# Side-chain changes in an antibody Fv designed against Streptomyces coelicolor acylphosphatase

Target acylphosphatase: MSEDVRLVAWVRGQVQGVGFRWFTRARALELGGMSGFALNLGDGRVQVVAEGPRERCEGLLEWLRGDDTPGRVDGVTEIWDTPRGGYEGFAIR

Starting Fv: VH: QITLKESGPTLVKPTQTLTLTCTFSGFSLKNKYLIFSWIRQPPGKALEWLASILGDIGNYYNPSLKSRLTVTKDTSKNQVVLTMTNMDPVDTATYYCARVRDSGSDYWGQGTLVTVSS VL: DIQMTQSPSSLSTSVGDRVTITCRASQDIYKNLAWYQQKPGKAPKLLIYDSSRLQSGVASRFSGSGSGTDFTFTISSLQPEDVATYFCQQQDVDDSTFGQGTKLEIK

Computed backbone of the complex, before any changes:
């Protein structure tokens, strides 16, 4: 059995004011099995935190990096960690 | 230049079905990352959210009205359509369509007043 | 369903005065709040989104703040053209609620 993982991704580009967090939440719920949030940062990036099965979090990361997102993604930096817990669903923060 | 315009009947009899169309200019509904809402405002009262379309992902409805509402998207006509069944005089309101960006709606149609009376 | 309680319901004050309007959400909505201006016979106009971000083309005398459940909208110096009704809105994918509105008038 796979244990849950924690994905933290920082998304750069034209990603604020374009519905990016809304569609990130929608993609996370479509993939299923994840909790976390998407947050607009003060520097123009979006932070995405997802906890769940690795394959689900990898699917979300693949979407974040792809060329089929709202706005324009110029790059994604990520780390993988152990889950912290405490999230209810996938929030837009 | 982006514009939204509501069209449809201005007078509806009780029990009839209302169909409203929102026509978009200045962008294409083929863009799957567009979010739209239908909102109404009874005369002198607060705005009430009716429904949203989230790109190609899905449609979402105000739970208190869900059984009466349907939204559809017609990309070939650059339109979204609201259907509301079993109209009642309490449904008299100005109906708006709007584009959603993050937490706010940045473009609104001018609105269309729909009066429901016998 | 999230309830939005807006206060005051009406406000009459003088040109040049600072105006403060509040909205309170019944549960945590983070920063997912917008402020609108609506003049009679017109659609709402977006002023503030994400609680504090000024919409393009909106005068800098308008501002917003808050997160969680308590939110504030401010006009730093009231102008004659600001006579209108002001609304807050919380908005998520499957839920949206507007405040009841604040009618702003000049004495």
């Amino acid at each position: 059995m796979s244990e849950d993982v924690r994905l933290v991704a920082w998304v750069r580009g034209q990603v604020q004011g374009v519905g990016f967090r809304w569609f990130t939440r929608a993609r996370a719920l479509e993939l299923g099995g994840m909790s976390g949030f998407a947050l607009n940062l003060g520097d123009g990036r979006v932070q995405v935190v997802a906890e769940g099965p690795r394959e689900r979090c990898e699917g979300l990361l693949e979407w974040l990096r792809g060329d089929d997102t709202p706005g324009r993604v110029d790059g994604v930096t990520e780390i993988w960690d152990t889950p912290r817990g405490g999230y209810e669903g996938f929030a837009i923060r | 230049q982006i514009t939204l315009k509501e069209s449809g009947p201005t007078l509806v009899k009780p029990t009839q079905t209302l169909t409203l169309t929102c026509t978009f200019s200045g962008f294409s509904l083929k863009n799957k990352y567009l979010i739209f809402s239908w909102i109404r405002q009874p005369p002198g009262k607060a705005l009430e959210w009716l429904a949203s379309i989230l790109g190609d992902i899905g449609n979402y409805y105000n739970p208190s009205l869900k059984s009466r509402l349907t939204v559809t998207k017609d990309t070939s006509k650059n339109q979204v359509v609201l259907t509301m069944t079993n109209m009642d005089p309490v449904d008299t309101a100005t109906y708006y369509c709007a584009r959603v960006r993050d937490s706010g709606s940045d473009y609104w149609g001018q609105g269309t007043l729909v009066t429901v009376s016998s | 369903d999230i309830q939005m309680t807006q206060s005051p319901s009406s406000l009459s004050t003088s040109v040049g005065d600072r105006v403060t309007i509040t909205c309170r959400a019944s549960q945590d909505i983070y920063k997912n709040l917008a402020w609108y201006q609506q003049k009679p016979g017109k659609a709402p106009k977006l002023l503030i989104y994400d609680s504090s971000r000024l919409q393009s083309g909106v005068a800098s005398r308008f501002s917003g703040s808050g997160s969680g459940t308590d939110f504030t909208f401010t006009i730093s110096s009231l102008q004659p053209e600001d006579v209108a009704t002001y609304f807050c809105q919380q908005q998520d994918v499957d839920d949206s609620t507007f405040g009841q509105g604040t009618k702003l008038e000049i004495k």

All structures and binding effects are computed predictions, not experimental measurements.

## 1. H:Y33T/L:Y30E

With H:Y33T/L:Y30E applied, predicted binding is greatly reduced (H: and L: mark the heavy and light chains, target residues are unprefixed, and each chain is numbered sequentially). In the starting design, H:Y33 lies against F23, D68, T69 and P70 and hydrogen-bonds to D68, while L:Y30 rests on A91 and R93. The mutant cannot be placed reliably on the target. Lost aromatic surface is a plausible cause, but neither change is isolated. The starting design remains the incumbent.

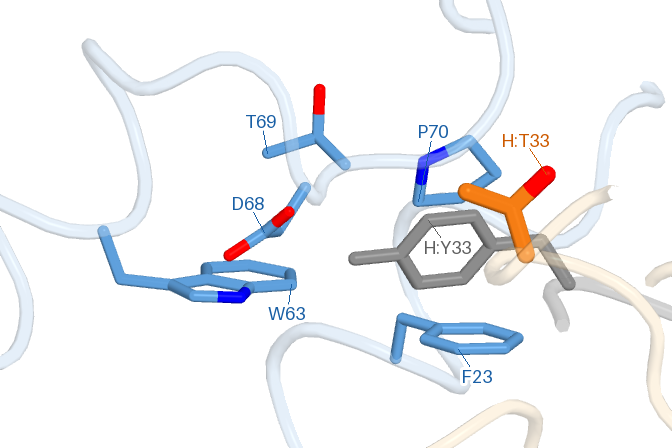
H:Y33T near F23, D68 and P70, with the old side chain gray, the new one orange and target residues blue. Here and below, any dashes link polar atoms that lie close in one sampled model; the text goes by what most predictions agree on, which may be fewer bonds.

## 2. H:Y33H

H:Y33H is predicted to be neutral for binding. Histidine keeps the tyrosine's packing partners and its hydrogen bond to the D68 backbone, trading the bond to the D68 side chain for one to the T69 backbone. A smaller polar ring apparently suffices, but the incumbent stays.

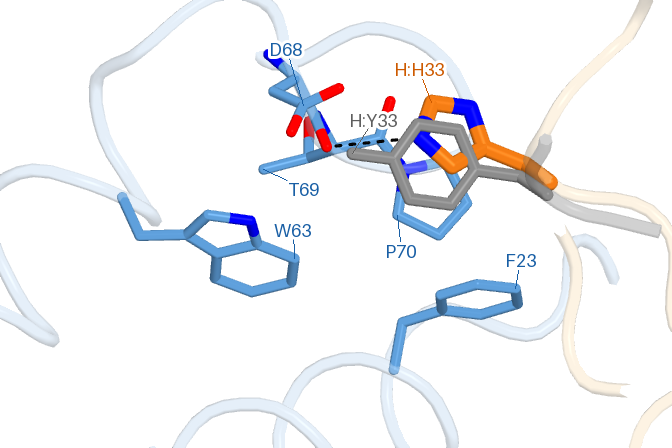
H:Y33H beside F23, D68, T69 and P70.

## 3. L:N32V

If L:N32V is engineered in, the Fv is expected to be an equally tight partner. Valine cannot reproduce the asparagine's hydrogen bond to the I92 backbone, but it contacts both I92 and R93. Packing may offset the missing bond. The change is not retained.

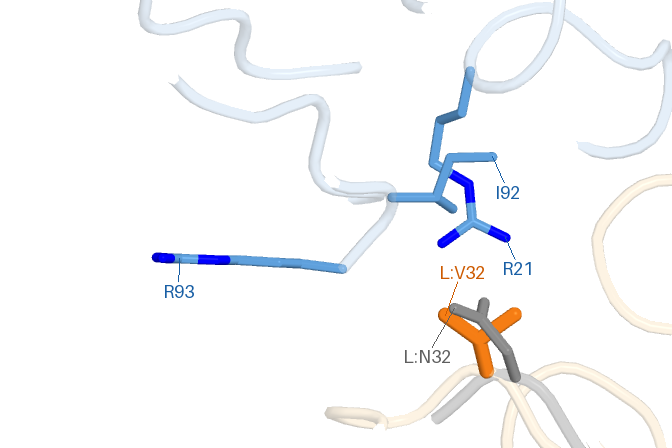
L:N32V with R21, I92 and R93.

## 4. L:N32Y

When L:N32Y is applied, modelled binding weakens sharply. Tyrosine extends beyond I92 to R21, W22 and R93, hydrogen-bonding to R21 and the I92 and R93 backbones. Meanwhile, H:L54 loses F23, L:Y30 loses A91 and L:R53 loses Q16. Since compact valine is tolerated, the large ring may disturb the wider fit despite its local contacts.

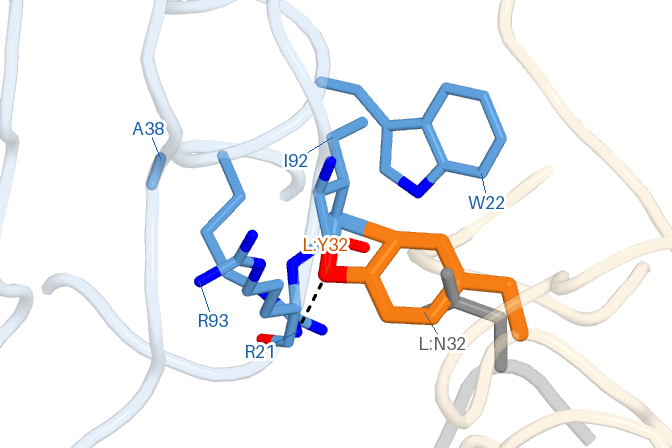
L:N32Y among R21, W22, I92 and R93.

## 5. H:Y33K/H:R101L

With H:Y33K/H:R101L introduced, computed affinity holds steady. Lysine gives up F23 but still lies along D68, T69 and P70, bonding to the D67 and T69 backbones. Leucine settles against G17 and V18, which arginine only grazes. These contacts may balance losses that include the H:K32 salt bridge to D68. Neither change is kept.

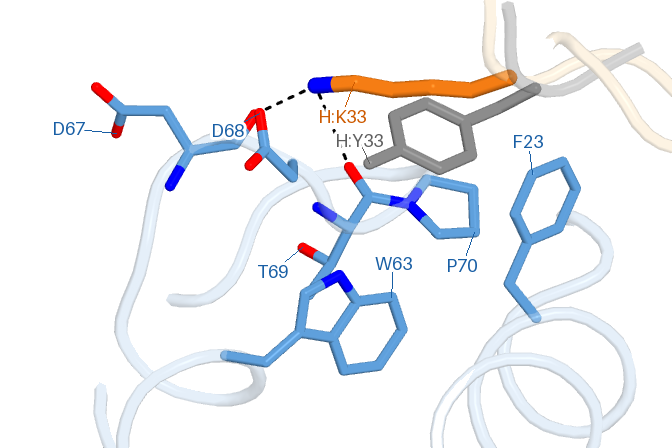
H:Y33K with F23 and the D67–P70 loop.

## 6. H:D102F

For H:D102F, the predicted outcome is a large loss of affinity. The CDR-H3 aspartate forms a salt bridge with R21 and a hydrogen bond to the G17 backbone. Phenylalanine makes neither, although it still touches G17 and keeps the main-chain bond to W22. This site appears to prefer a small, anionic hydrogen-bond acceptor.

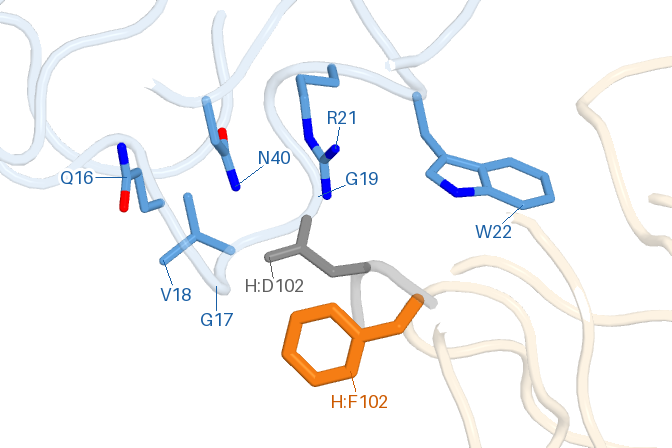
H:D102F beside G17, R21 and W22.

## 7. H:I35K

With H:I35K applied, binding is expected to be much reduced. Isoleucine sits against the helix residues W22 and F23, whereas lysine scarcely contacts W22. H:D102 also loses its bond to G17. The likely cost is replacing hydrophobic packing with a charge that is hard to bury.

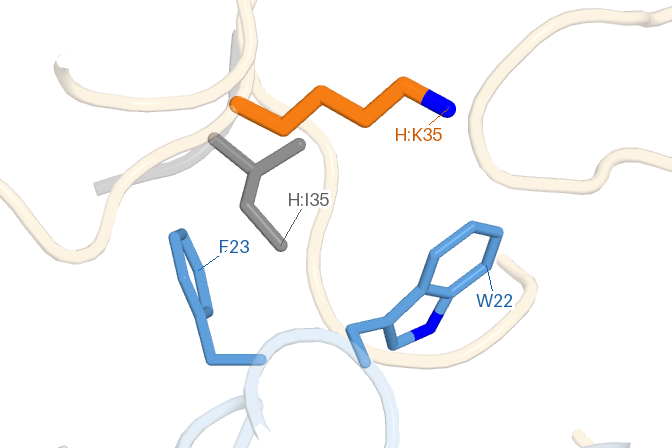
H:I35K next to W22 and F23.

## 8. L:D92F/L:V93D

L:D92F/L:V93D is neutral for predicted binding. In CDR-L3, L:D93 gains a salt bridge to R25 but surrenders the valine's contact with W22, and L:Q91 also leaves that ring. L:F92 remains peripheral, like the aspartate it replaces. Charge pairing may compensate for lost packing; the incumbent stands.

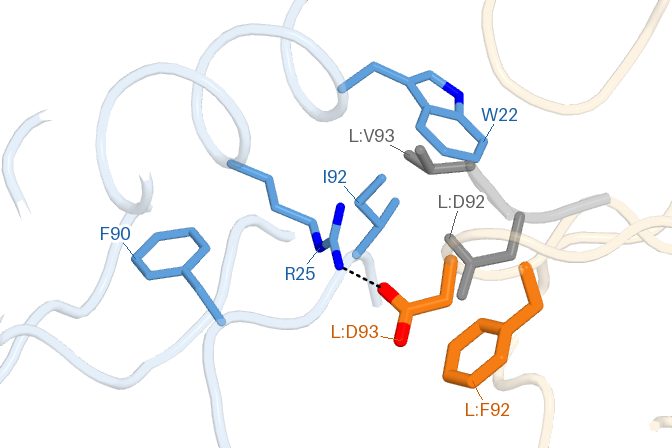
L:D92F/L:V93D near W22, R25 and I92, with the old binder superposed on the new pose.

## 9. L:V93P

If L:V93P is engineered in, the Fv is predicted to be a tighter partner. Proline keeps W22 and adds I92, while neighboring L:D94 forms a salt bridge with R25. That bridge also appears in mutant 2 without benefit, so proline may contribute by restraining the loop in a suitable shape. This mutant becomes the incumbent.

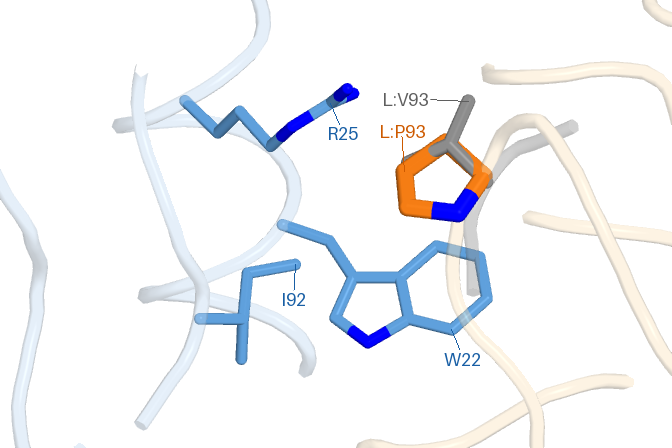
L:V93P with W22, R25 and I92.

## 10. L:D92Y

When L:D92Y is applied, modelled binding persists essentially unchanged. Aspartate only brushes W22, and tyrosine only brushes W22 and I92, suggesting that a ring here finds little to grip. L:N32 and L:P93 lose their packing against I92 without evident cost. The change is set aside.

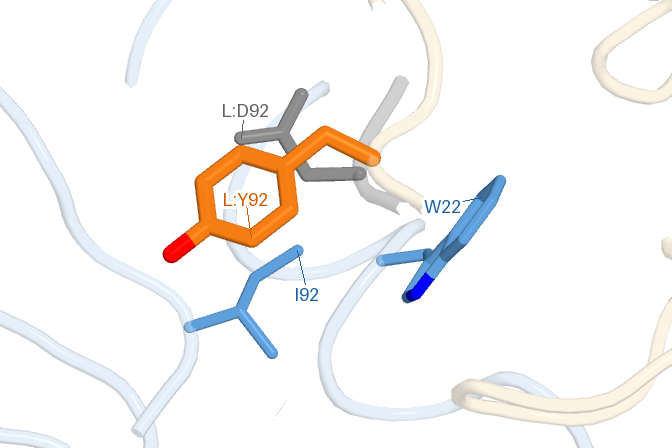
L:D92Y near W22 and I92.

## 11. H:G55L

With H:G55L introduced, computed affinity stays level. Neither glycine nor leucine makes more than glancing contact with F23, so the added hydrophobic bulk in CDR-H2 seems to go unused. Elsewhere, H:Y33 gains W63 and H:I57 loses A26, among other shifts. The incumbent is unchanged.

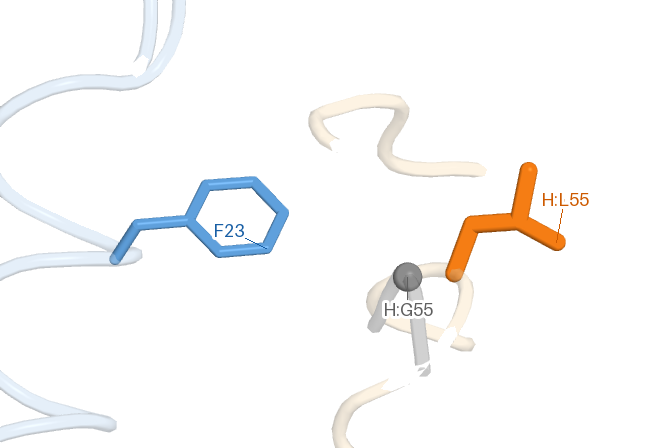
H:G55L near F23.

## 12. H:L34W/H:D102F

For H:L34W/H:D102F, the prediction is a large loss of affinity. H:W34, like the leucine, hardly reaches F23. H:F102 lies against Q16 and G17 but lacks the aspartate's hydrogen bonds to G17 and W22. Mutant 6 implicates H:D102F, although a contribution from H:L34W cannot be excluded. This incumbent's model has no salt bridge from H:D102 to R21, suggesting that hydrogen bonding or size matters as well as charge.

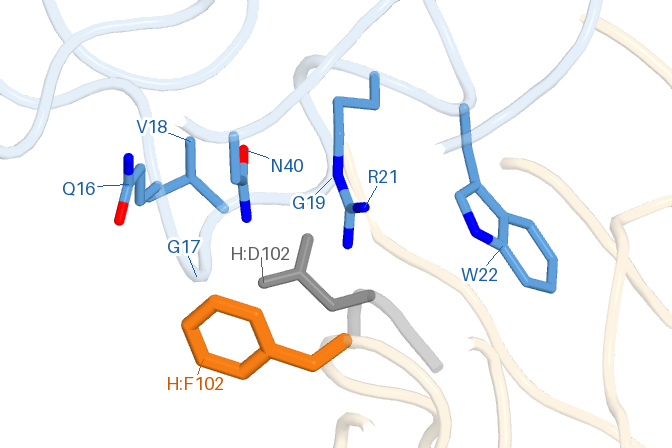
H:D102F with Q16, G17, R21 and W22.

## 13. H:I57V

With H:I57V applied, predicted binding is enhanced. Valine, shorter by one carbon, meets the same helix residues, F23 and A26, and L:N32 loses its packing against I92. The contacts do not explain the gain. The change joins L:V93P in the incumbent.

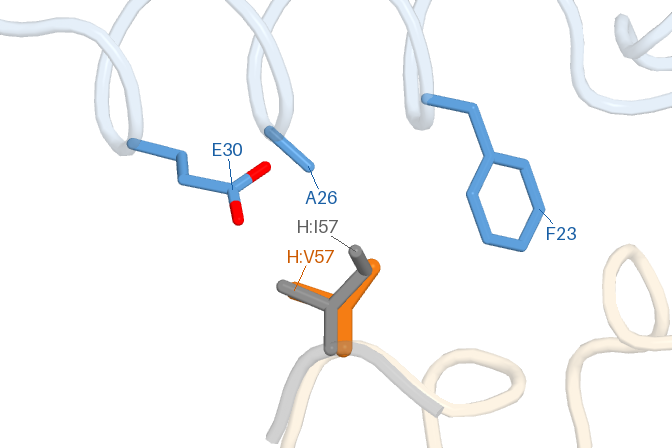
H:I57V beside F23, A26 and E30.

## 14. L:D92S/L:D94E

L:D92S/L:D94E is a narrow winner in predicted binding. L:S92 remains at the fringe of W22, and L:E94 preserves the salt bridge to R25. The longer glutamate may reach the arginine more comfortably, or removing the nearby charge may help; the two changes are not separated. Both are carried forward.

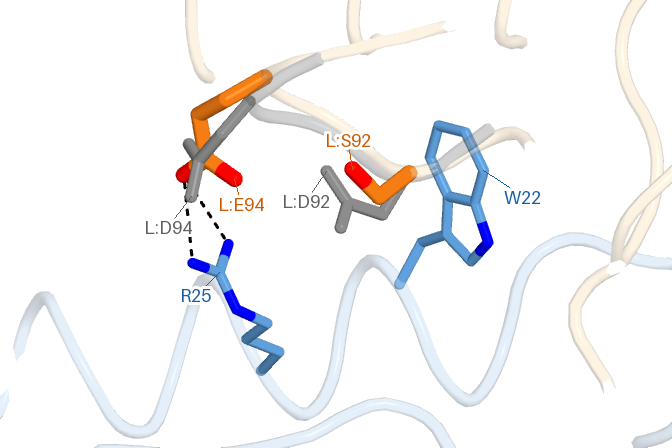
L:D92S/L:D94E with W22 and R25.

## 15. H:Y33W

If H:Y33W is engineered in, the Fv is expected to bind about as tightly. Tryptophan retains the tyrosine's packing partners and adds W63, but replaces the hydrogen bonds to D68 with one to the T69 backbone. Added surface may simply balance lost polar contact. Tyrosine is retained.

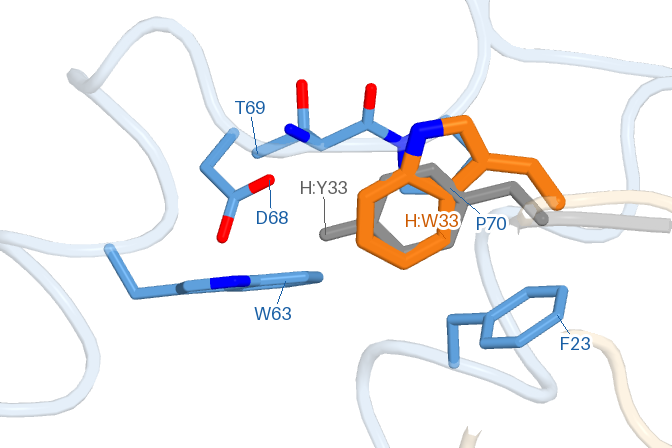
H:Y33W among F23, W63, D68, T69 and P70.

## 16. H:Y33H

When H:Y33H is applied to the current incumbent, modelled binding is about the same. As in mutant 2, histidine preserves the packing and bonds to the D68 and T69 backbones. New main-chain bonds from H:R101 to V18 and G19, and a bond from H:D102 to N40, bring no clear advantage. The incumbent stays.

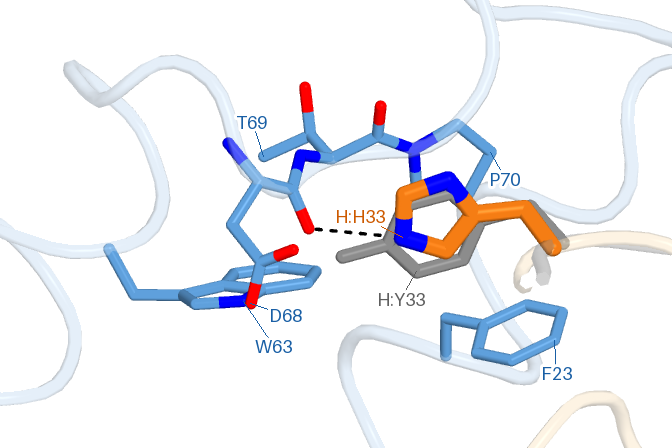
H:Y33H with F23, W63, D68, T69 and P70.

## Final design and target preferences

The best design carries H:I57V/L:D92S/L:V93P/L:D94E. Its interface is modelled with confidence, and its predicted binding is far better than that of the starting design.

Final Fv: VH: QITLKESGPTLVKPTQTLTLTCTFSGFSLKNKYLIFSWIRQPPGKALEWLASILGDVGNYYNPSLKSRLTVTKDTSKNQVVLTMTNMDPVDTATYYCARVRDSGSDYWGQGTLVTVSS VL: DIQMTQSPSSLSTSVGDRVTITCRASQDIYKNLAWYQQKPGKAPKLLIYDSSRLQSGVASRFSGSGSGTDFTFTISSLQPEDVATYFCQQQSPEDSTFGQGTKLEIK

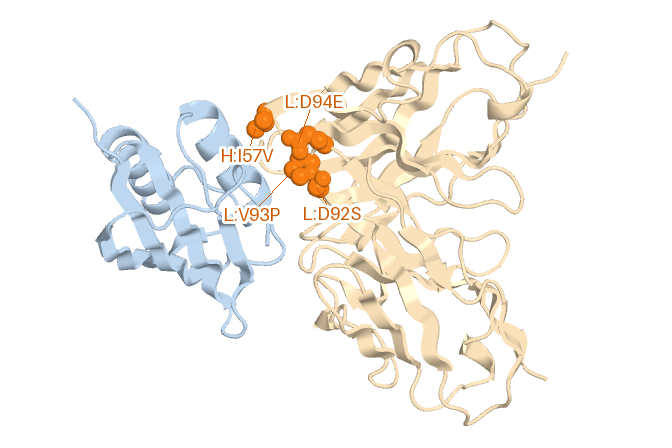
The final complex, with the target pale blue, the binder pale orange and side chains that differ from the start shown as orange spheres.

The predictions favor compact nonpolar side chains around the helical patch of W22, F23 and A26, supplied by H:I35, H:L54, H:V57, H:V100 and L:P93. They also favor acidic partners for the adjoining arginines: H:D102 and L:D50 for R21, and L:E94 for R25, with H:D102 also bonding to the G17 backbone.

At H:33, side chains that both cover and hydrogen-bond to the D68–P70 loop are suitable, with tyrosine, histidine and tryptophan performing alike. L:32 suits a small residue against I92, either asparagine or valine. Extra bulk at the peripheral positions H:55 and L:92 brings no predicted gain. The models argue against lysine at H:35, phenylalanine at H:102, tyrosine at L:32, and replacing H:Y33 and L:Y30 together with smaller polar residues.